Side-chain replacements in a minibinder against a barstar domain protein

The target was a barstar (barnase inhibitor) domain-containing protein, represented by this sequence: MKNKIHYILKQNIDEILSSEDFVILFDGKKIRNKNELFSFLEETMDLPDSDNWSSLIDWLTDLSWLKADKYAFVFDNYNSFLADDFVSKELFLEILKEDVLPWWENDAKKYVVGGVAKSFQVYIIKND

The starting binder was an 84-residue helical design: MDKKSEAEIRRIAFKIVRLARNIDRLERVIREATGDVDNPELDEFSEELGALAVKLVVVYGLSLSEARKILDDQLEKYKERVSQ

The predicted pose of the binder on its target:
């Protein structure tokens, strides 16, 4: 299965996720800017630190401390997500789409000794 | 050069290529949003890219031609994933 960004209805999320998914639920109403995003990710993913985009990309393409093979980023209230910080919103979504998702689909097994592919999915919940 | 060092060199080269792409993305987004390219996020990416390039030469002892070849190989592989 390809890693990609999905647009879904909220009622469908429980059917899509399994108990094996490491799920991060982003509530867009609570994450308004870059600092709030980095604090949220540091807390929910137990990141060592993450105060710049380059470090964040490194951690999201490593994931070795989490011990899961399936990951799901689920965005609720997406219109509010990073609404005060358009640059960060565009950059984060492009990083997920072009750096993180392809890394786990194809690149980790090519470039890392003992690297394995992982399922990494992004779900954007549509408001009805 | 041992296999551990060679693997680390390839990882550094891949990261340099990725950083260069992220600089291009950020410049595009900032220009579209503000028309201004003076942004501390660009400084972060540029500083890390420079540090990694220095590491290839200083820590791993690569010549200029060795570094160029490895970076060209990683850029080729990066272009391949874009075509998928």
């Amino acid at each position: 299965m390809k890693n990609k960004i999905h647009y879904i209805l909220k009622q469908n999320i429980d059917e899509i996720l399994s108990s094996e998914d490491f799920v991060i639920l982003f509530d867009g109403k609570k994450i308004r800017n870059k600092n709030e995003l980095f604090s949220f990710l540091e807390e929910t993913m137990d990141l060592p630190d993450s105060d710049n985009w380059s470090s964040l990309i490194d951690w999201l393409t490593d994931l070795s401390w989490l011990k899961a093979d399936k990951y799901a980023f689920v965005f609720d209230n997406y219109n509010s997500f990073l609404a005060d910080d358009f640059v960060s919103k565009e950059l984060f979504l492009e990083i997920l789409k072009e750096d993180v998702l392809p890394w786990w689909e194809n690149d980790a097994k090519k470039y890392v000794v003992g690297g394995v592919a992982k399922s990494f999915q992004v779900y954007i919940i549509k408001n009805d | 050069m041992d296999k551990k060092s060679e693997a680390e060199i390839r990882r550094i080269a891949f990261k340099i290529v990725r950083l260069a792409r992220n600089i291009d993305r950020l410049e595009r987004v900032i220009r579209e949003a503000t028309g201004d390219v003076d942004n501390p996020e660009l400084d972060e990416f540029s500083e890390e890219l420079g540090a990694l390039a220095v590491k290839l030469v200083v820590v791993y002892g690569l010549s200029l031609s060795e570094a160029r070849k490895i970076l060209d190989d990683q850029l080729e592989k990066y272009k391949e994933r874009v075509s998928q």

The site was largely helical. It included an acidic group of target residues, D58, E94, E98 and D99, along with the aromatic W53, W103 and Y111 and the aliphatic I57, V87 and L91. Helix 1 of the binder supplied most of the contacts, and helices 2 and 3 supplied the rest. Every structure and every effect on binding described here was computed, and none was measured. Each mutant was made from the current lead and compared with it, and the replacements were always in the binder.

1. We began with Q to E at position 74, in helix 3, where the glutamine rested against target Y111. For this mutant, the interface was predicted to bind better, and it became the current lead. The glutamate stayed against Y111 and added a hydrogen bond to it, probably because a carboxylate is a good acceptor for a tyrosine hydroxyl.

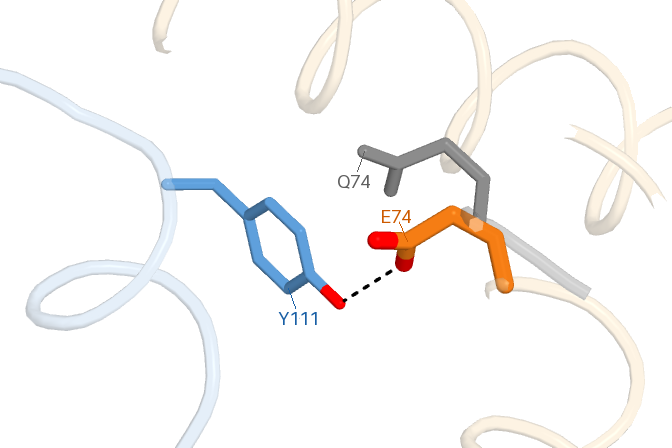
Q to E at position 74 beside target Y111, with the old side chain gray, the new one orange and the target blue. Each close-up shows one of several predicted models, with close polar atoms joined by dashes; the text follows the consensus of the predictions, so the two can differ.

2. Next came R to T at position 18, in helix 1. The arginine lay against target I57 and D99 and formed a salt bridge with D58. Adding this replacement was expected to make binding far weaker, so the arginine stayed. The mutant could not be placed reliably on the target, leaving no contacts to interpret. A short, polar side chain may have filled this space poorly.

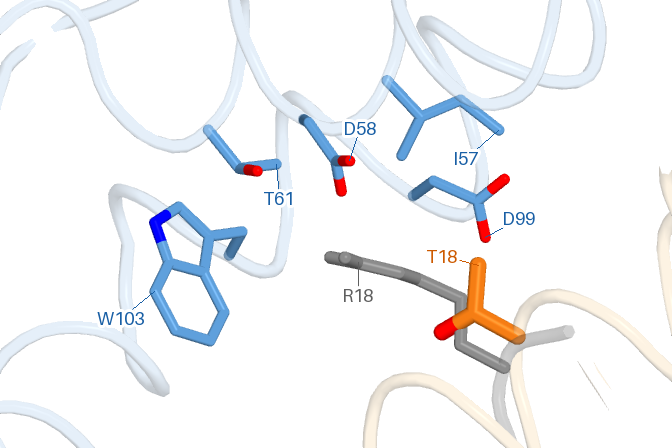
R to T at position 18, with target I57, D58 and D99.

3. In helix 2 we tried E to D at position 41. The glutamate formed a salt bridge with target K34, touched N52 and W53, and hydrogen-bonded to the W53 backbone. The computed effect on binding was favorable, and the replacement was kept. Aspartate preserved the salt bridge and still both touched and hydrogen-bonded to W53. Its shorter chain may have held the charge in place with less flexibility to lose.

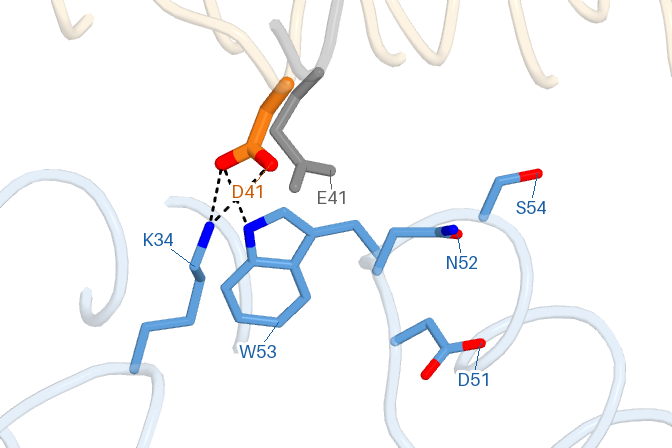
E to D at position 41, with target K34, N52 and W53.

4. R to T at position 10 changed a helix 1 arginine that only grazed target Y111. The modelled interface bound about the same, and the current lead stood. Threonine settled against Y111 while binder E74 lost its packing on that ring, so one contact may have offset the other.

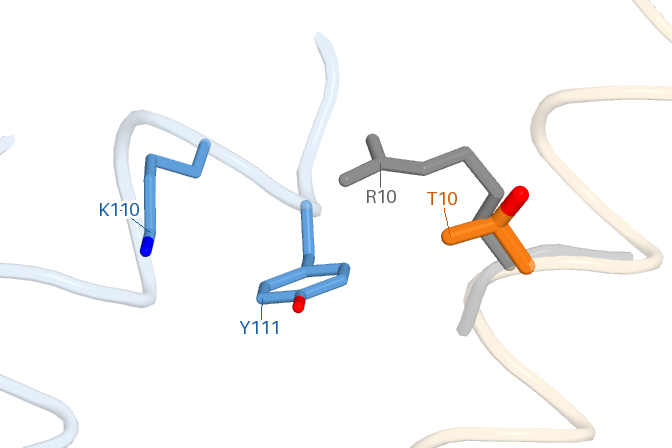
R to T at position 10, with target K110 and Y111.

5. Farther along helix 1 came V to I at position 29, where valine contacted target F86, V87 and E90. This replacement was predicted to tighten binding, and it joined the current lead. Isoleucine kept V87 and E90 and exchanged F86 for L91. The extra carbon plausibly improved the hydrophobic fit, although several contacts elsewhere disappeared, including the salt bridge from binder K15 to target D58.

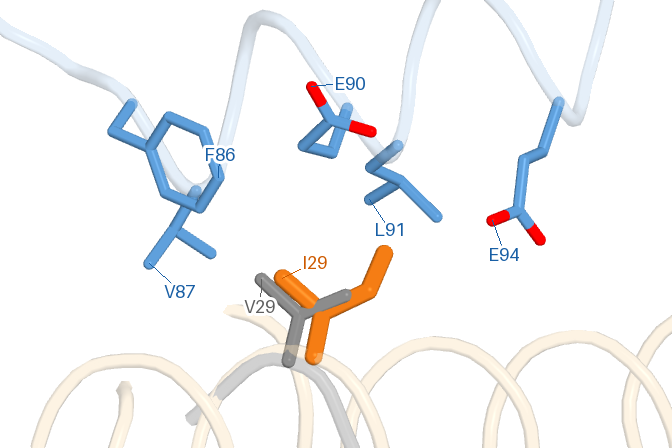
V to I at position 29, with target F86, V87, E90 and L91.

6. N to K at position 22 replaced a helix 1 asparagine that hydrogen-bonded to target D99. The prediction for binding was unfavorable, and the asparagine remained. Lysine formed a salt bridge with D99 and reached target I57, but binder R18 lost its contacts with target I57, D58 and D99. Binder R81 also came near the like charge of target K110. The lysine seems to have gained its partners at a neighbor's expense.

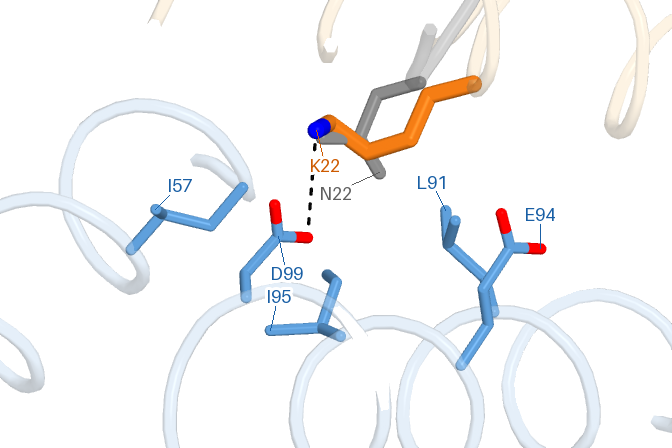
N to K at position 22, with target I57, I95 and D99.

7. We then made I to Q at position 30, where the helix 1 isoleucine just brushed target V87. This mutant was predicted to bind better and became the current lead. Glutamine touched V87 just as lightly, and binder A33 lost contact with target F86. These contacts did not explain the gain.

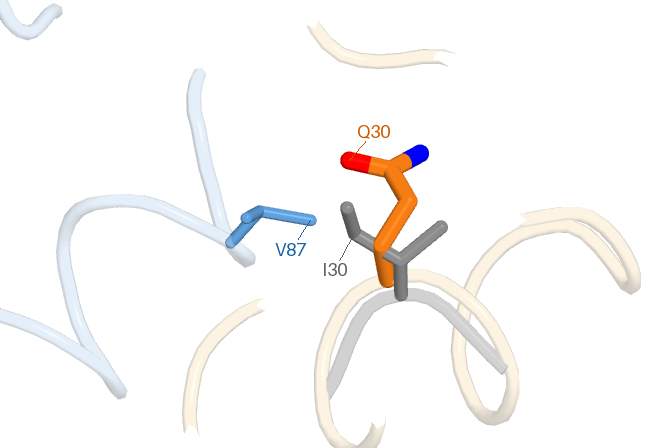
I to Q at position 30, with target V87.

8. E to G at position 48 removed a helix 2 side chain that touched target S54 and sat near the negative charge of target D58. Binding was expected to be essentially unchanged, and the glutamate was retained. Glycine made no lasting contact with the target. Any relief from repulsion may have been balanced by lost packing or by glycine's low preference for helices.

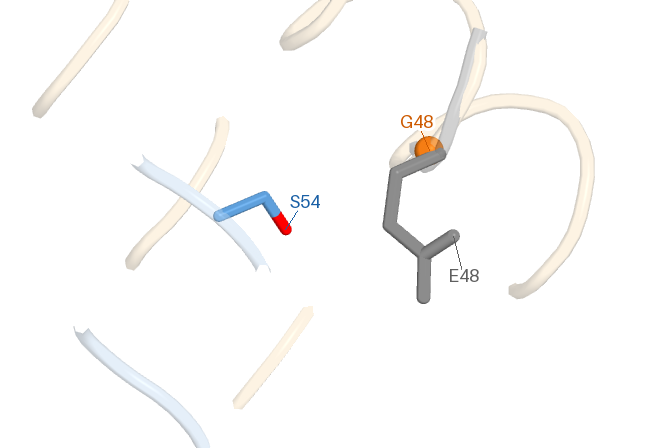
E to G at position 48, with target S54.

9. With R to V at position 10, we returned to the arginine that skimmed target Y111. The computed effect on binding was neutral, so the current lead was unchanged. Valine rested against the tyrosine, but a small hydrophobic contact here apparently added little.

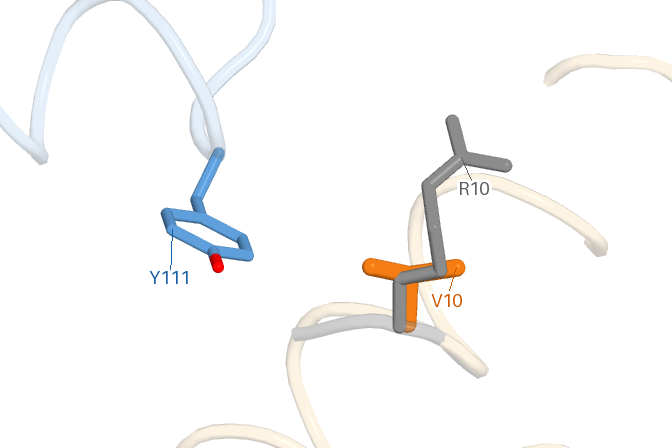
R to V at position 10, with target Y111.

10. R to I at position 10 put a larger aliphatic group where arginine had only a glancing contact with target Y111. The predicted interface bound much as before, and the replacement was set aside. Isoleucine met Y111, as threonine and valine had, suggesting that closer packing from this position mattered little.

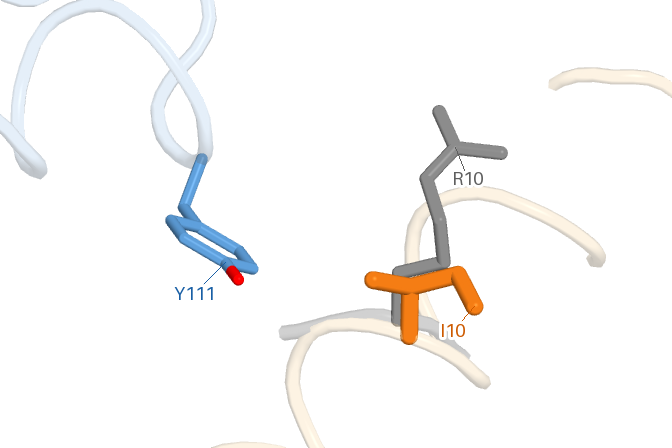
R to I at position 10, with target Y111.

11. One helical turn along came F to K at position 14, where the phenylalanine lay against target W103, D107 and Y111. Adding lysine was predicted to make little difference to binding, and it was not adopted. It kept only Y111, and binder E74 lost its hydrogen bond to that residue. Binder K15 regained its salt bridge with target D58, which may have compensated in part.

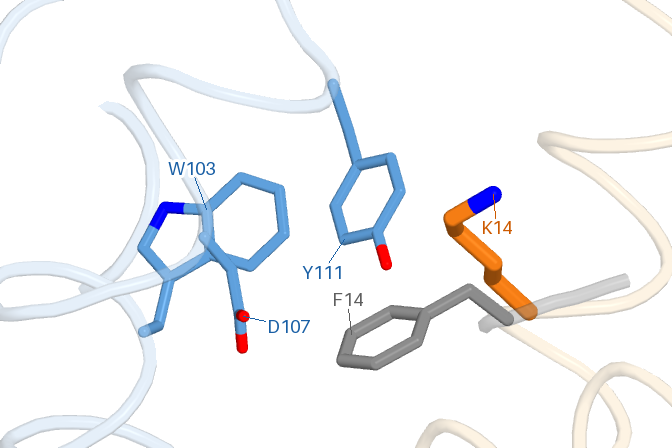
F to K at position 14, with target W103, D107 and Y111.

12. D to F at position 41 replaced the aspartate that sat against target K34 and W53, with a salt bridge to the first and a hydrogen bond to the second. The predicted effect on binding was strongly unfavorable, and aspartate stayed. Phenylalanine still touched both residues but made neither polar interaction. Since glutamate had also supplied such interactions, this spot appeared to need an acidic group more than bulk.

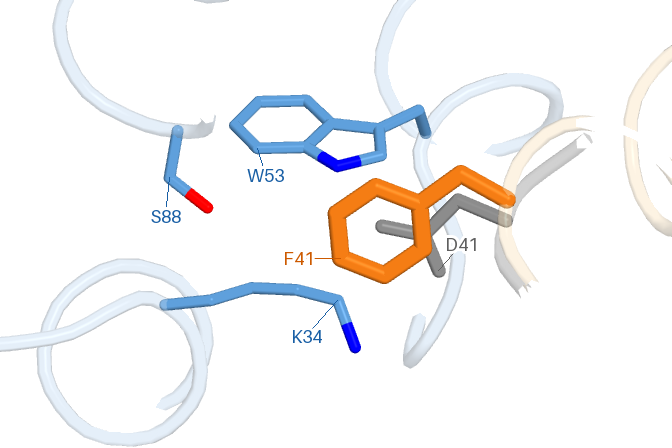
D to F at position 41, with target K34, W53 and S88.

13. F to L at position 14 exchanged the ring that contacted target W103, D107 and Y111 for an aliphatic chain. The modelled interface bound worse, so phenylalanine was kept. Leucine held W103 and Y111 but lost D107, while binder K15 paired with target D58. Lysine here had lost more without a penalty, so the contacts alone did not account for this result.

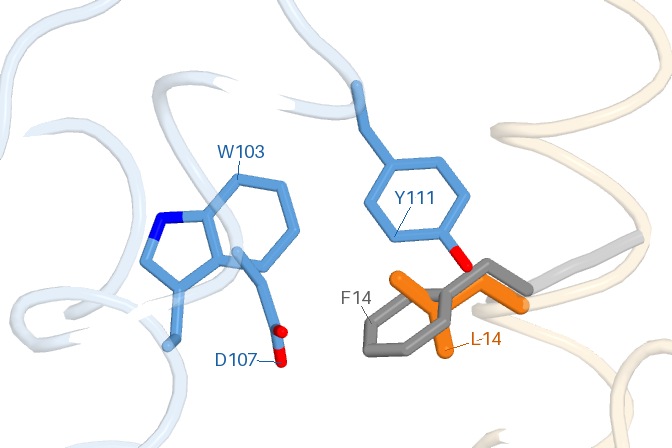
F to L at position 14, with target W103, D107 and Y111.

14. R to L at position 18 removed the arginine that bridged to target D58 and leaned on I57 and D99. This replacement was expected to leave binding about the same, and it was not carried forward. Leucine touched only D99, and binder K15 took up a salt bridge with D58. A positive charge at position 18 therefore seemed dispensable.

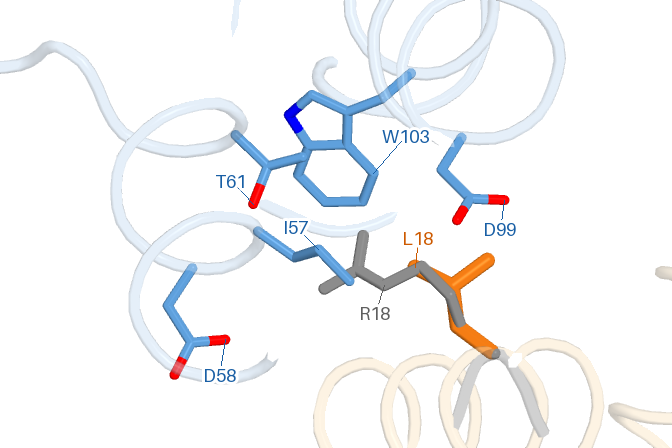
R to L at position 18, with target I57, D58 and D99.

15. R to K at position 18 conserved the charge of the arginine, whose target partners were I57, D58 and D99. The computed verdict on binding was unfavorable, and the current lead stood. Lysine kept I57 and the D58 salt bridge but lost D99. Despite new salt bridges from binder K15 and R21, binder F14 lost target D107, and binder E74 lost its hydrogen bond to target Y111. Those losses may have outweighed the added charge pairs.

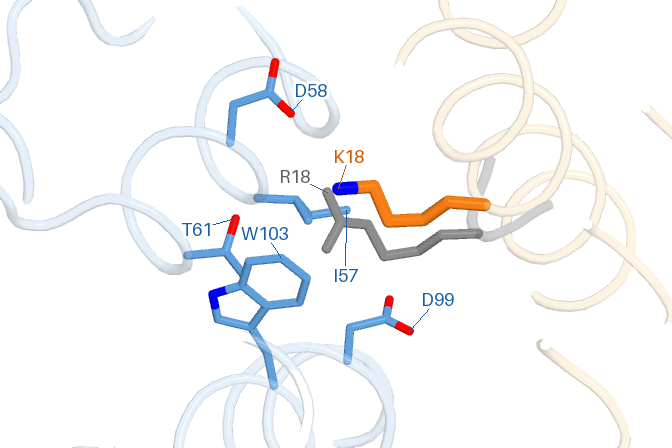
R to K at position 18, with target I57, D58 and D99.

16. In helix 2, F to Y at position 45 added a hydroxyl to a ring nestled against target W53, S54 and L91. This mutant was predicted to bind worse and was dropped. Tyrosine kept W53 and S54 but lost L91, and binder D41 no longer packed against target K34. The hydroxyl may have been hard to accommodate in these largely nonpolar surroundings.

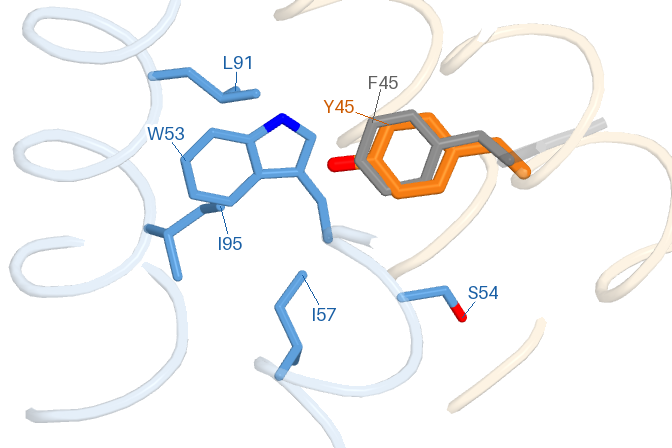
F to Y at position 45, with target W53, S54, I57, L91 and I95.

17. R to W at position 18 put an indole where arginine had touched target I57 and D99 and paired with D58. Adding it was predicted to weaken binding, so arginine remained. Tryptophan spread across target I57, T61, D99 and W103, leaving D58 to binder K15. Leucine had given up the same salt bridge without cost, so the rigid bulk of the ring was the likelier problem.

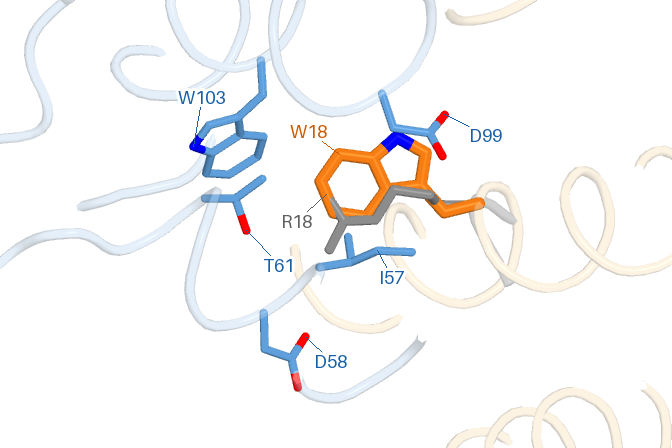
R to W at position 18, with target I57, D58, T61, D99 and W103.

18. R to I at position 18 placed a branched aliphatic chain where arginine met target I57, D58 and D99. The binding prediction was neutral, and the current lead was retained. Isoleucine contacted only D99, and binder F45 lost target S54. As with leucine, a medium-sized hydrophobic group against D99 seemed sufficient. Isoleucine branches as threonine does, so branching alone was unlikely to explain threonine's result, though that came from an earlier lead.

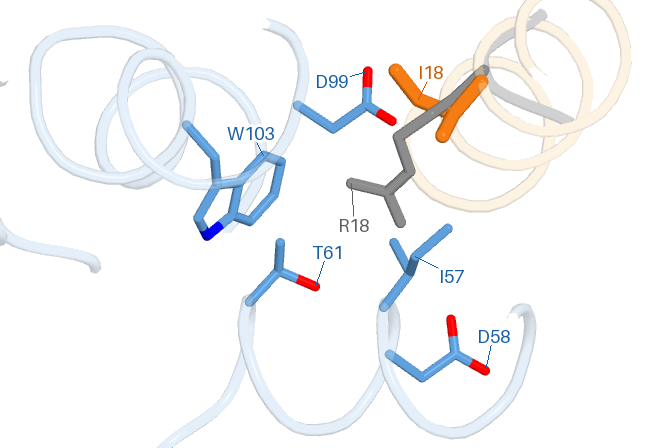
R to I at position 18, with target I57, D58 and D99.

19. F to I at position 45 took away the ring that lay against target W53, S54 and L91. The modelled interface bound about as well, and phenylalanine stayed. Isoleucine only brushed W53 and S54, while binder L19 gained contact with S54. Both isoleucine and tyrosine had lost L91, which suggested that tyrosine's penalty came from its added size or polarity.

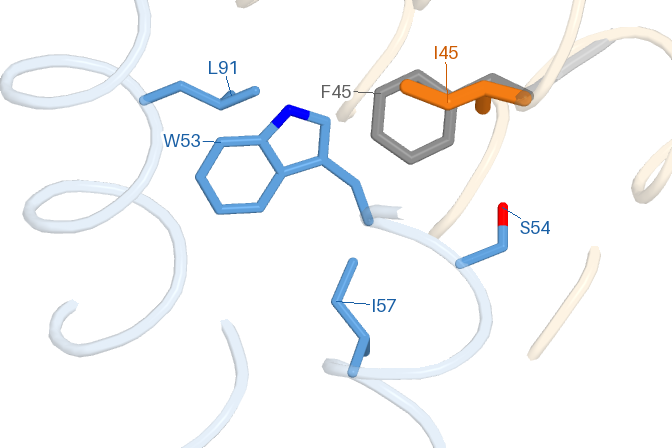
F to I at position 45, with target W53, S54, I57 and L91.

The best design overall carried Q to E at position 74, E to D at position 41, V to I at position 29 and I to Q at position 30. It was predicted to bind far better than the starting binder, and its interface was modelled with confidence.

Its sequence was: MDKKSEAEIRRIAFKIVRLARNIDRLERIQREATGDVDNPDLDEFSEELGALAVKLVVVYGLSLSEARKILDDELEKYKERVSQ

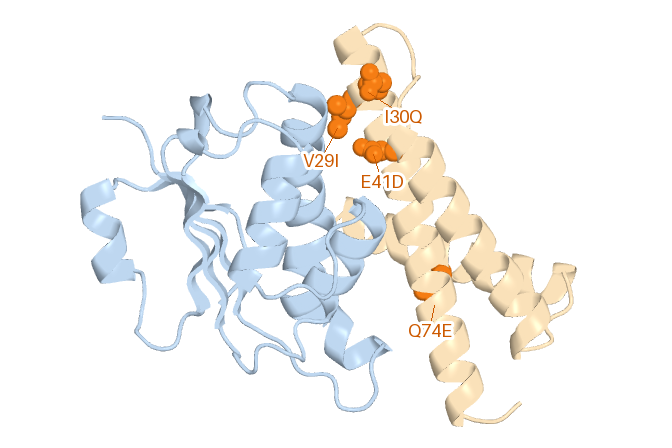
The whole final complex, with the target pale blue, the binder pale orange and the side chains that differ from the start as orange spheres.

So what did this target want from a binder? In the favored design, binder R18, R21, R25 and R28 in helix 1 faced the target's acidic D58, E94, E98 and D99, although only R18 among those arginines was varied. Around that stretch, the predictions favored aspartate at position 41 for target K34 and W53, glutamate at 74 for a hydrogen bond to target Y111, and isoleucine at 29 against target V87 and L91. They also favored glutamine at 30, for no evident structural reason, and asparagine over lysine at 22. Position 18 accepted arginine, leucine or isoleucine, position 14 phenylalanine or lysine, and position 45 phenylalanine or isoleucine. Positions 10 and 48 were indifferent to the replacements tried.

The predictions argued most strongly against phenylalanine in place of the acid at position 41 and against threonine at 18. They also disfavored lysine or tryptophan at 18, leucine at 14 and tyrosine at 45. On the whole, they favored side chains that suited the local space and chemistry, and an extra salt bridge or a broader contact did not by itself improve predicted binding.